# Minibinder design against small ribosomal subunit protein bS16

The target is small ribosomal subunit protein bS16 from a Planctomycetota bacterium.

Target sequence: MAVRIRLTRYGKKNRSYSRVAVFDSRSRRDGRYLECLGGYDPLVKDPAKKLTVNVERLQHWVRHGARPTPNLEKILEHCGVSLQSPPPAKAAPVKPSAKK

Starting binder: SLESKIEVIMALIMEIFVDALMENGVDQSELDELDELWDRLSKKDKKKVLIKLIKEIKKYAKETGSKKVFETYGFMSALLKQLEKAEEEAENQ

In silico complex, binder last:
Amino acid sequence: MAVRIRLTRYGKKNRSYSRVAVFDSRSRRDGRYLECLGGYDPLVKDPAKKLTVNVERLQHWVRHGARPTPNLEKILEHCGVSLQSPPPAKAAPVKPSAKK
Amino acid sequence: SLESKIEVIMALIMEIFVDALMENGVDQSELDELDELWDRLSKKDKKKVLIKLIKEIKKYAKETGSKKVFETYGFMSALLKQLEKAEEEAENQ
């Protein structure tokens, strides 16, 4: 039911570097994520480069009901990342994952 | 803008705290409630909450001697200093 997209800290030594990751509220409380969508480095000055996220995967999860936290929404907006993909020119079929 | 930067810095400080809670076993439903309470606060009240949280985390770090808690305190405290500088810049314009 509740699938959340959060920032989580990564590489604990010396750096406040974060990953953008997907969590399921019904899973274990061990902090493990379902998928990592990218990273956020606040030390990079260019807002377009601070956030390195797979926008397609982000938008996929949002379309399927995942909700970014309010704080992450603010960070995404500041970095110019859209949560909504434009509609396709016509209803393109979802690409099937071969075997996987 | 300086106002957008201020809000992003506050969001980052809160996310560091929330991540520490999650690492210590707080479940997602409790984190979601915290996110909602936080989001309803004004900017002024958010800053007051962050100052109190950082003081409590420093106290807890001293009581436990935990390296991880000291690291969390350090990241949050450094960002609070950046927040205060950004606020001073906004006032001086």
């Amino acid at each position: 039911m509740a699938v959340r997209i959060r920032l989580t800290r990564y590489g604990k030594k010396n750096r406040s570097y974060s990953r953008v990751a997907v969590f399921d509220s019904r899973s274990r409380r061990d902090g493990r994520y379902l998928e990592c969508l990218g990273g956020y480095d606040p030390l990079v000055k260019d807002p377009a480069k601070k956030l390195t996220v797979n926008v397609e995967r982000l938008q996929h999860w949002v379309r399927h009901g995942a909700r970014p936290t309010p704080n992450l929404e603010k960070i995404l907006e500041h970095c110019g990342v859209s949560l909504q993909s434009p509609p396709p020119a016509k209803a393109a079929p979802v690409k099937p994952s071969a075997k996987k | 803008s300086l106002e957008s930067k201020i809000e992003v810095i506050m969001a980052l400080i809160m996310e560091i705290f929330v991540d520490a809670l999650m690492e210590n076993g707080v479940d997602q439903s409790e984190l979601d409630e915290l996110d909602e309470l936080w989001d309803r606060l004004s900017k002024k009240d958010k800053k007051k909450v962050l100052i109190k949280l950082i003081k409590e985390i420093k106290k807890y770090a001293k009581e436990t001697g935990s390296k991880k808690v000291f690291e969390t305190y350090g990241f949050m405290s450094a960002l609070l200093k950046q927040l205060e500088k950004a606020e001073e810049e906004a006032e001086n314009q």

All structures and outcomes here come from computation, and none has been measured by experiment.

## Trial 1: S4T, K5T and D19N

The sequence containing S4T, K5T and D19N is predicted to bind more loosely than the starting binder, which remains the template, the best design so far.

In the binder's first helix, Ser4 hydrogen-bonds to target His78, whereas Thr4 only packs against it. Position 5 has little contact either way. Binder Asp19 hydrogen-bonds to target Thr8 and the backbone of Arg9; Asn19 bonds to the target's Leu7 backbone instead. The lost bonds may explain the decline, but no mutation is isolated.

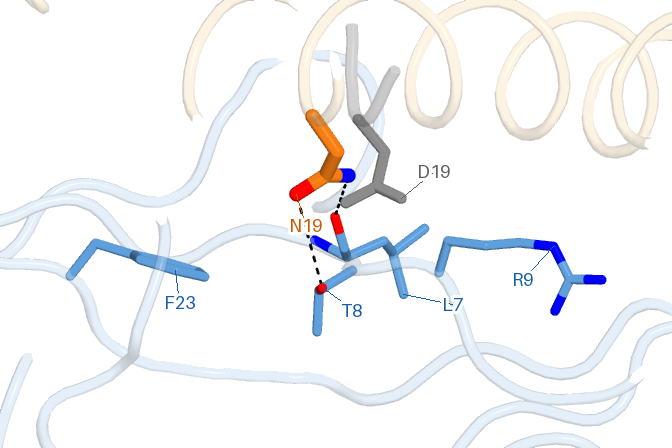
D19N beside target Leu7, Thr8 and Arg9, with the old side chain gray, the new one orange and target residues blue. Throughout, dashed lines are the polar contacts of just the one model drawn; the description keeps to bonds found in a majority of the models.

## Trial 2: M22R

Consider M22R. Relative to the template, predicted affinity is raised, and the mutation is carried forward.

Met22, in the binder's first helix, packs against target Phe23. Arginine keeps that contact and adds a hydrogen bond to target Thr8. It probably suits this spot because its long stem can lie against a ring while its tip donates hydrogen bonds. Binder Glu15 also trades a hydrogen bond with target Asn71 for one to the target's Leu7 backbone.

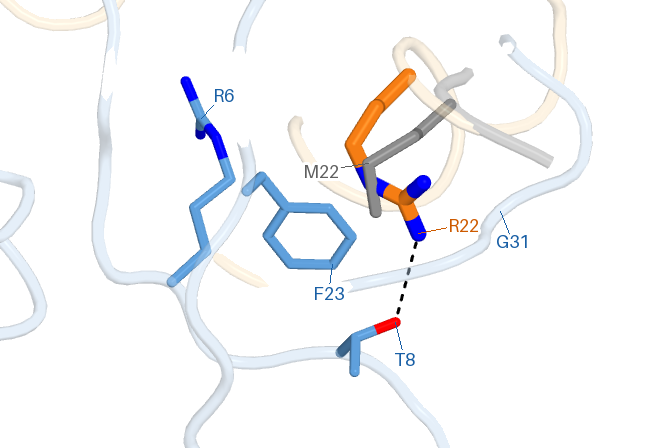
M22R with target Arg6, Thr8, Phe23 and Gly31.

## Trial 3: E7D and W38F

With E7D and W38F in place, the binder is expected to bind better, and both join the template.

Neither acid at binder position 7 holds a steady contact. In the second helix, Trp38 hydrogen-bonds to target Asn71, while the smaller Phe38 packs against it, now joined by binder Met14. Packing around this asparagine may be worth more than the bond, although the gain belongs to the pair of mutations.

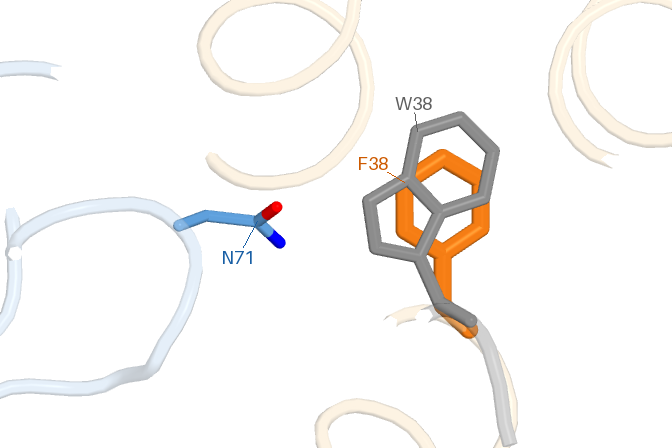
W38F beside target Asn71.

## Trial 4: A11G, Q28M and K68S

The A11G, Q28M and K68S variant is predicted to be far less able to bind, so the template stands.

Binder Ala11 rests against target Asn71 and Ile75, whereas glycine only grazes Asn71, and binder Met14 and Phe38 lose their packing there too. Met28 extends the binder's contact from target Ser25 to Arg4 and Asp24, and binder Ser68 brushes target Arg9. Glycine is a reasonable suspect, since it removes a packing methyl group and tends to destabilize helices.

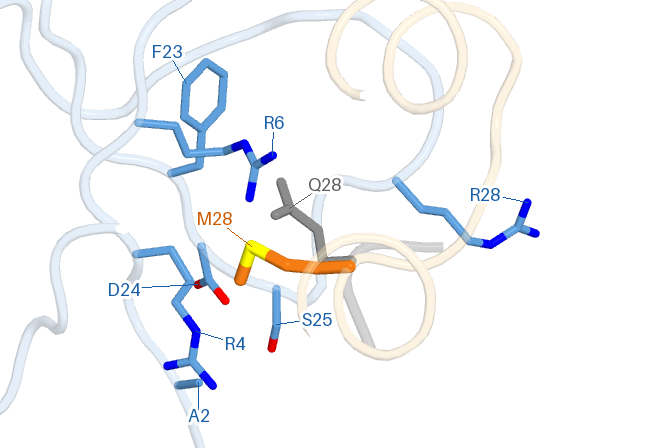
Q28M among target Arg4, Phe23, Asp24 and Ser25.

## Trial 5: V8I, D35N and D39Q

The sequence containing V8I, D35N and D39Q is predicted to bind much more loosely and is dropped.

No reliable complex emerges, so only the old contacts offer clues. Binder Val8 fits against target Ile75 and His78, where isoleucine could be crowded. In the binder's second helix, Asp35 and Asp39 form salt bridges with target Arg6 and Lys74, respectively, which neutral amides cannot reproduce. Any of these changes could contribute.

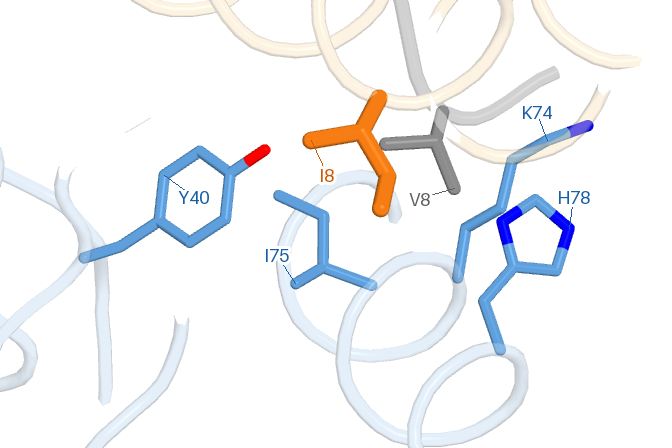
V8I with target Tyr40, Lys74, Ile75 and His78.

## Trial 6: Q28E

Consider Q28E. Predicted affinity falls sharply, and the template keeps glutamine.

Gln28, in the binder's second helix, packs against target Ser25. Glutamate has almost the same shape, yet the variant cannot be placed on the target with confidence. Target arginines lie nearby, but so does Asp24, and repulsion or the cost of shielding a charge from water may outweigh any attraction. Without a dependable structure, that remains an inference.

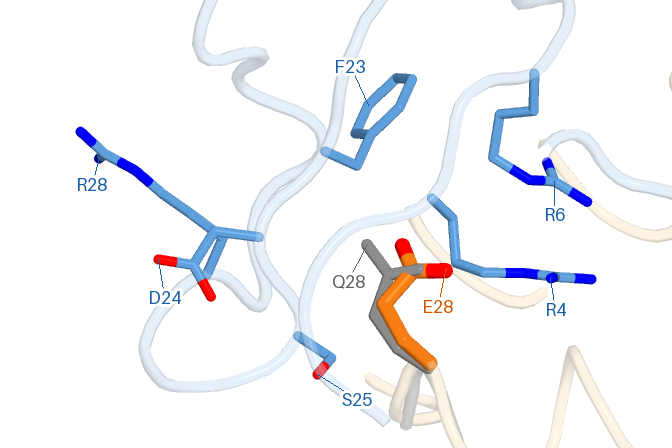
Q28E near target Arg4, Arg6, Asp24 and Ser25.

## Trial 7: Q28M, K68S and Q82M

With Q28M, K68S and Q82M in place, the modelled binder binds better and becomes the template.

Where Gln28 packs only on target Ser25, the flexible, nonpolar Met28 spreads across Ala2, Arg4, Phe23, Asp24 and Ser25. In the binder's fourth helix, Lys68 has no steady partner, while Ser68 hydrogen-bonds to target Arg9 and removes a positive charge from its vicinity. Met82 lightly touches target Pro42 and Leu43, where Gln82 has no lasting contact.

Q28M and K68S also appear in trial 4, which strengthens the case against A11G, although Q82M differs between the trials too.

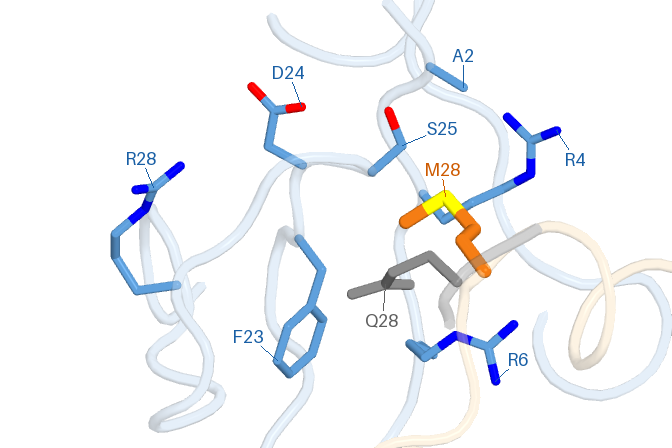
Q28M with target Ala2, Arg4, Phe23, Asp24 and Ser25.

## Trial 8: L12N and L34M

The L12N and L34M variant is expected to be much less able to bind, and neither mutation is kept.

Binder Leu12 sits in a hydrophobic patch formed by target Tyr40, Pro42 and Ile75, which a polar asparagine would be expected to fill less well. Binder Leu34 has no steady target contact, though replacing it could disturb the binder's own packing. The variant yields no trustworthy complex to distinguish these possibilities.

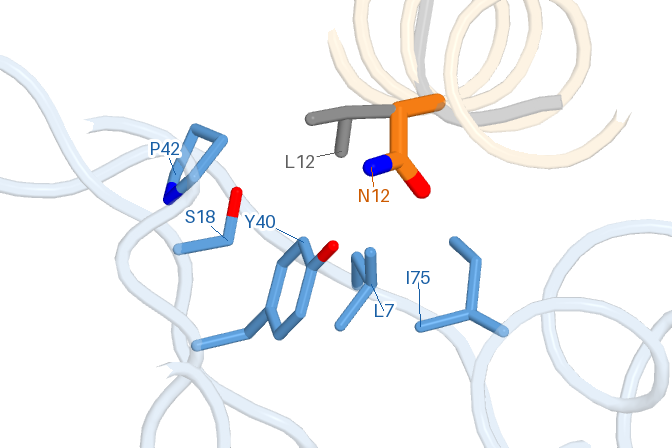
L12N laid onto the template's pose, near target Tyr40, Pro42 and Ile75.

## Trial 9: A11W and R22K

The sequence containing A11W and R22K is predicted to bind far more loosely, leaving the template unchanged.

Its position on the target is uncertain. Binder Ala11 lies against the target helix bearing Asn71, Lys74 and Ile75, probably with too little room for tryptophan. Lysine preserves the charge of binder Arg22 but may not reproduce its hydrogen bond to target Thr8. Together with trial 4, this suggests that alanine is about the right size at position 11.

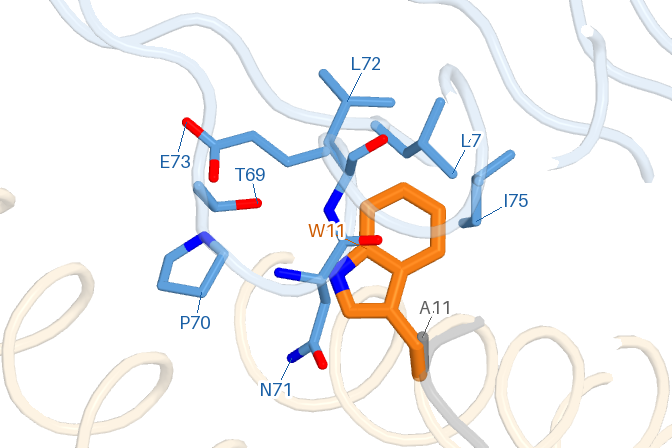
A11W laid onto the template's pose, near target Asn71, Leu72 and Ile75.

## Trial 10: D19F and S68E

Consider D19F with S68E. Predicted affinity is lowered, and the pair is set aside.

Binder Phe19 packs on target Thr8 and Arg9 but cannot make the hydrogen bonds of Asp19, and binder Arg22 also loses its bond to Thr8. Binder Glu68 replaces serine's hydrogen bond to target Arg9 with a salt bridge. That bridge and the added packing apparently fail to offset the loss of the polar network around Thr8.

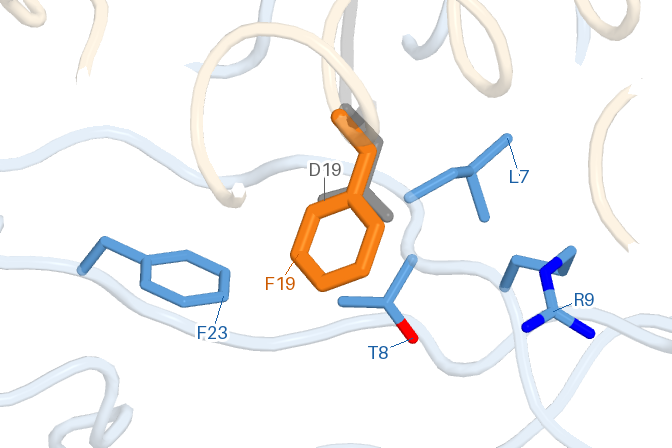
D19F with target Leu7, Thr8, Arg9 and Phe23.

## Trial 11: K5A and V18A

With K5A and V18A in place, the binder is predicted to bind better, and both enter the template.

Before and after, binder position 5 only skims target His78, and position 18 only skims target Arg6. Binder Ile16 gains packing on target Arg9, while binder Leu31 loses its packing on Arg6. These contacts do not clearly explain the gain. Alanine's preference for helices may help, as may removing a positive charge near a basic target.

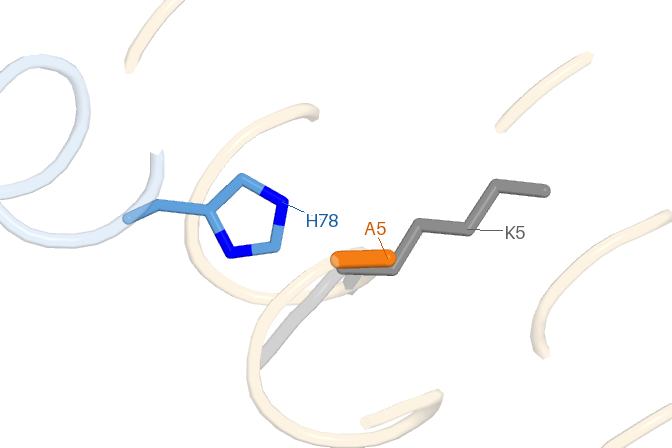
K5A beside target His78.

## Trial 12: D35N, F38N and K46Y

The D35N, F38N and K46Y variant is computed to be far less able to bind and is discarded.

Binder Asn35 gives up aspartate's salt bridge to target Arg6 and hydrogen-bonds to target Asn71 instead. Asn38 loses phenylalanine's light contact with Asn71. Tyr46 removes the binder's positive charge near target Lys74 but makes no steady contact. Binder Arg22 also leaves target Thr8 and Phe23 and lies against the like-charged Arg6. D35N features in trial 5 as well, suggesting, without isolating it, that this acid matters.

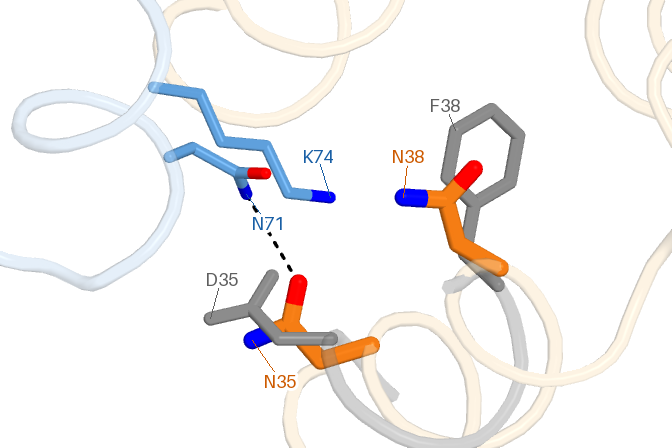
D35N and F38N near target Asn71 and Lys74, with the old binder laid onto the new pose.

## Trial 13: D19M and F75N

The sequence containing D19M and F75N is predicted to bind much more loosely and is not retained.

No convincing binding arrangement is found. Methionine cannot replace the hydrogen bonds from binder Asp19 to target Thr8 and the Arg9 backbone. Asparagine lacks the broad ring with which Phe75, in the binder's fourth helix, covers target Arg9, Ser16, Tyr17 and Pro42. Either loss could matter, though every variant that replaces Asp19 has fallen behind.

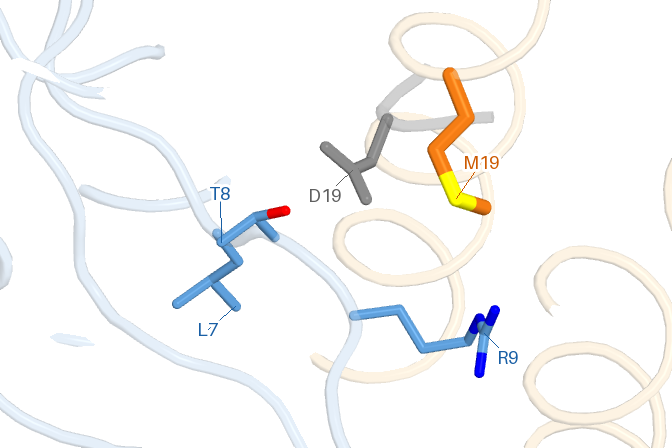
D19M laid onto the template's pose, beside target Leu7, Thr8 and Arg9.

## Trial 14: D39A

Consider D39A. Predicted affinity is neither appreciably raised nor lowered, and the template keeps aspartate.

Binder Asp39 packs on target Pro70 and forms a salt bridge with target Lys74. Alanine loses the bridge and hardly reaches Pro70. The bridge therefore seems to contribute little, perhaps because water competes well for both charges. This also makes D39Q a less likely cause of the decline in trial 5.

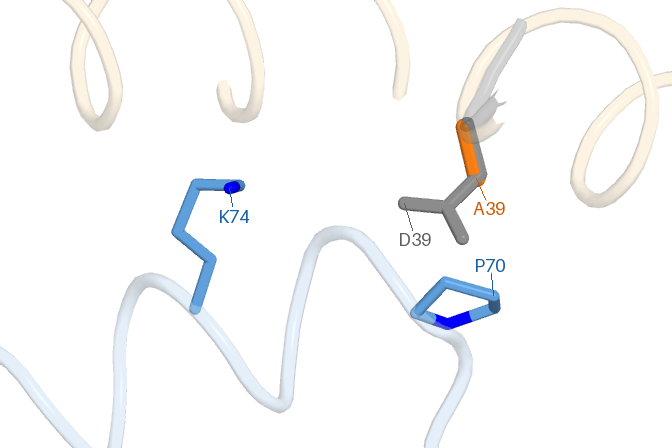
D39A with target Pro70 and Lys74.

## Trial 15: S4T and M82L

With S4T and M82L in place, the binder is expected to bind far worse, and the template is unchanged.

Both mutations look conservative, yet the variant has no reliable placement. Binder Ser4 hydrogen-bonds to target His78, a bond that threonine fails to keep in trial 1. Binder Met82 packs on target Pro42, which the shorter, branched leucine may reach less easily. These contacts alone hardly account for so large a drop.

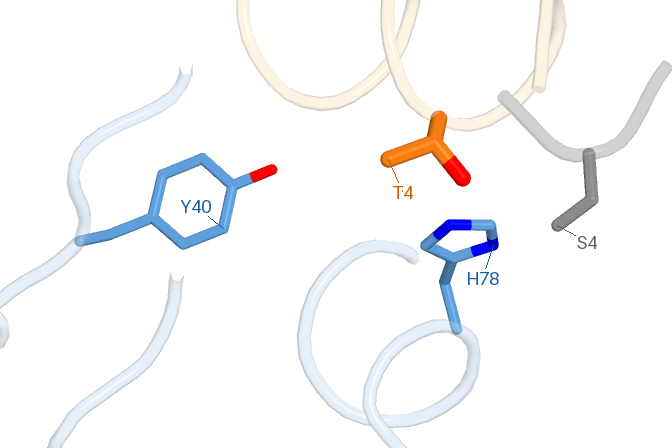
S4T laid onto the template's pose, near target Tyr40 and His78.

## Trial 16: L12N, R22M and F75E

The L12N, R22M and F75E variant is predicted to be about as able to bind as the template, which it does not replace.

Binder Asn12 keeps leucine's contacts with target Tyr40 and Pro42, so L12N need not be as disruptive as trial 8 suggests. Binder Met22 loses arginine's hydrogen bond to target Thr8 but packs on Arg6 and Phe23. Glu75 exchanges phenylalanine's broad packing for a salt bridge with target Arg9. Binder Asp19 and Glu23 also bridge to Arg9, while binder Ser68 and Glu71 let go. The rearranged charge pairs may compensate for the losses.

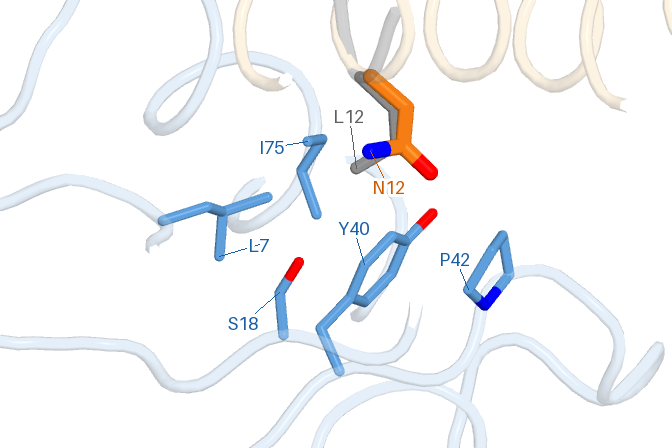
L12N with target Leu7, Ser18, Tyr40, Pro42 and Ile75.

## Trial 17: L12F and L31A

The sequence containing L12F and L31A is predicted to bind more loosely and is not adopted.

Binder Phe12 keeps leucine's contacts with target Tyr40 and Pro42 and also reaches Leu7, Ser18 and Ile75. Binder position 31 only grazes target Arg6 as either residue. However, binder Ala11 loses its packing on target Ile75, and binder Ile16 and Ser68 lose their contacts with target Arg9. The larger ring may displace its neighbors, or Ala31 may weaken the binder's own packing.

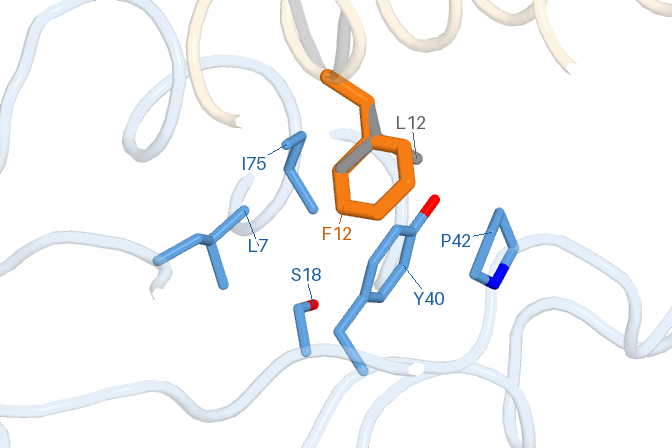
L12F among target Leu7, Ser18, Tyr40, Pro42 and Ile75.

## What the target wants from a binder

The best design is the template from trial 11, carrying K5A, E7D, V18A, M22R, Q28M, W38F, K68S and Q82M. It is predicted to bind far better than the starting binder, with a confidently modelled interface.

Final binder: SLESAIDVIMALIMEIFADALRENGVDMSELDELDELFDRLSKKDKKKVLIKLIKEIKKYAKETGSKSVFETYGFMSALLKMLEKAEEEAENQ

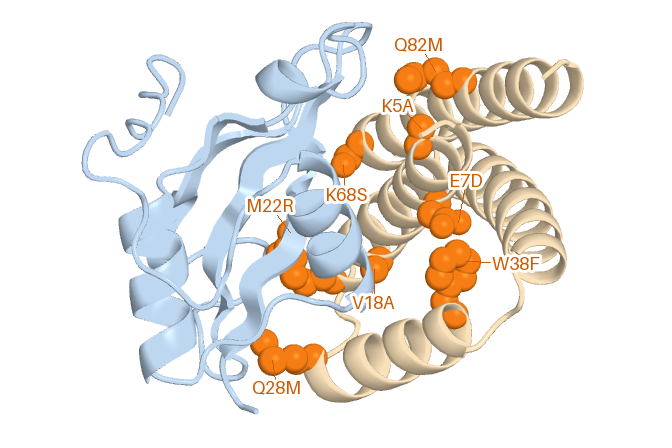
The final complex, with the target pale blue, the binder pale orange and side chains that differ from the start shown as orange spheres.

The predictions favor a close-fitting first helix. Binder Ser4 hydrogen-bonds to target His78, compact Val8 and Ala11 meet target Ile75, and Leu12 covers target Tyr40 and Pro42. Further along, binder Glu15, Asp19 and Arg22 hydrogen-bond to the target strand running from Leu7 to Arg9. Arg22 has the most direct support, since it improves the prediction on its own.

In the second helix, the predictions favor an uncharged, flexible Met28 against target Phe23 to Ser25, with binder Asp32 and Asp35 facing target Arg4 and Arg6. The salt bridge from binder Asp39 appears dispensable. In the fourth helix, binder Ser68, Glu71 and Thr72 supply polar partners for target Arg9, while Phe75, Leu79 and Met82 offer nonpolar surface to target Pro42. Binder positions 12 and 75 can accept polar residues in at least one combination, without a predicted gain.

The clearest thing to avoid is glutamate at binder position 28. The predictions also disfavor variants with glycine or tryptophan at 11, threonine at 4, asparagine at 35 or a replacement for Asp19, although each of those is tested only alongside other mutations.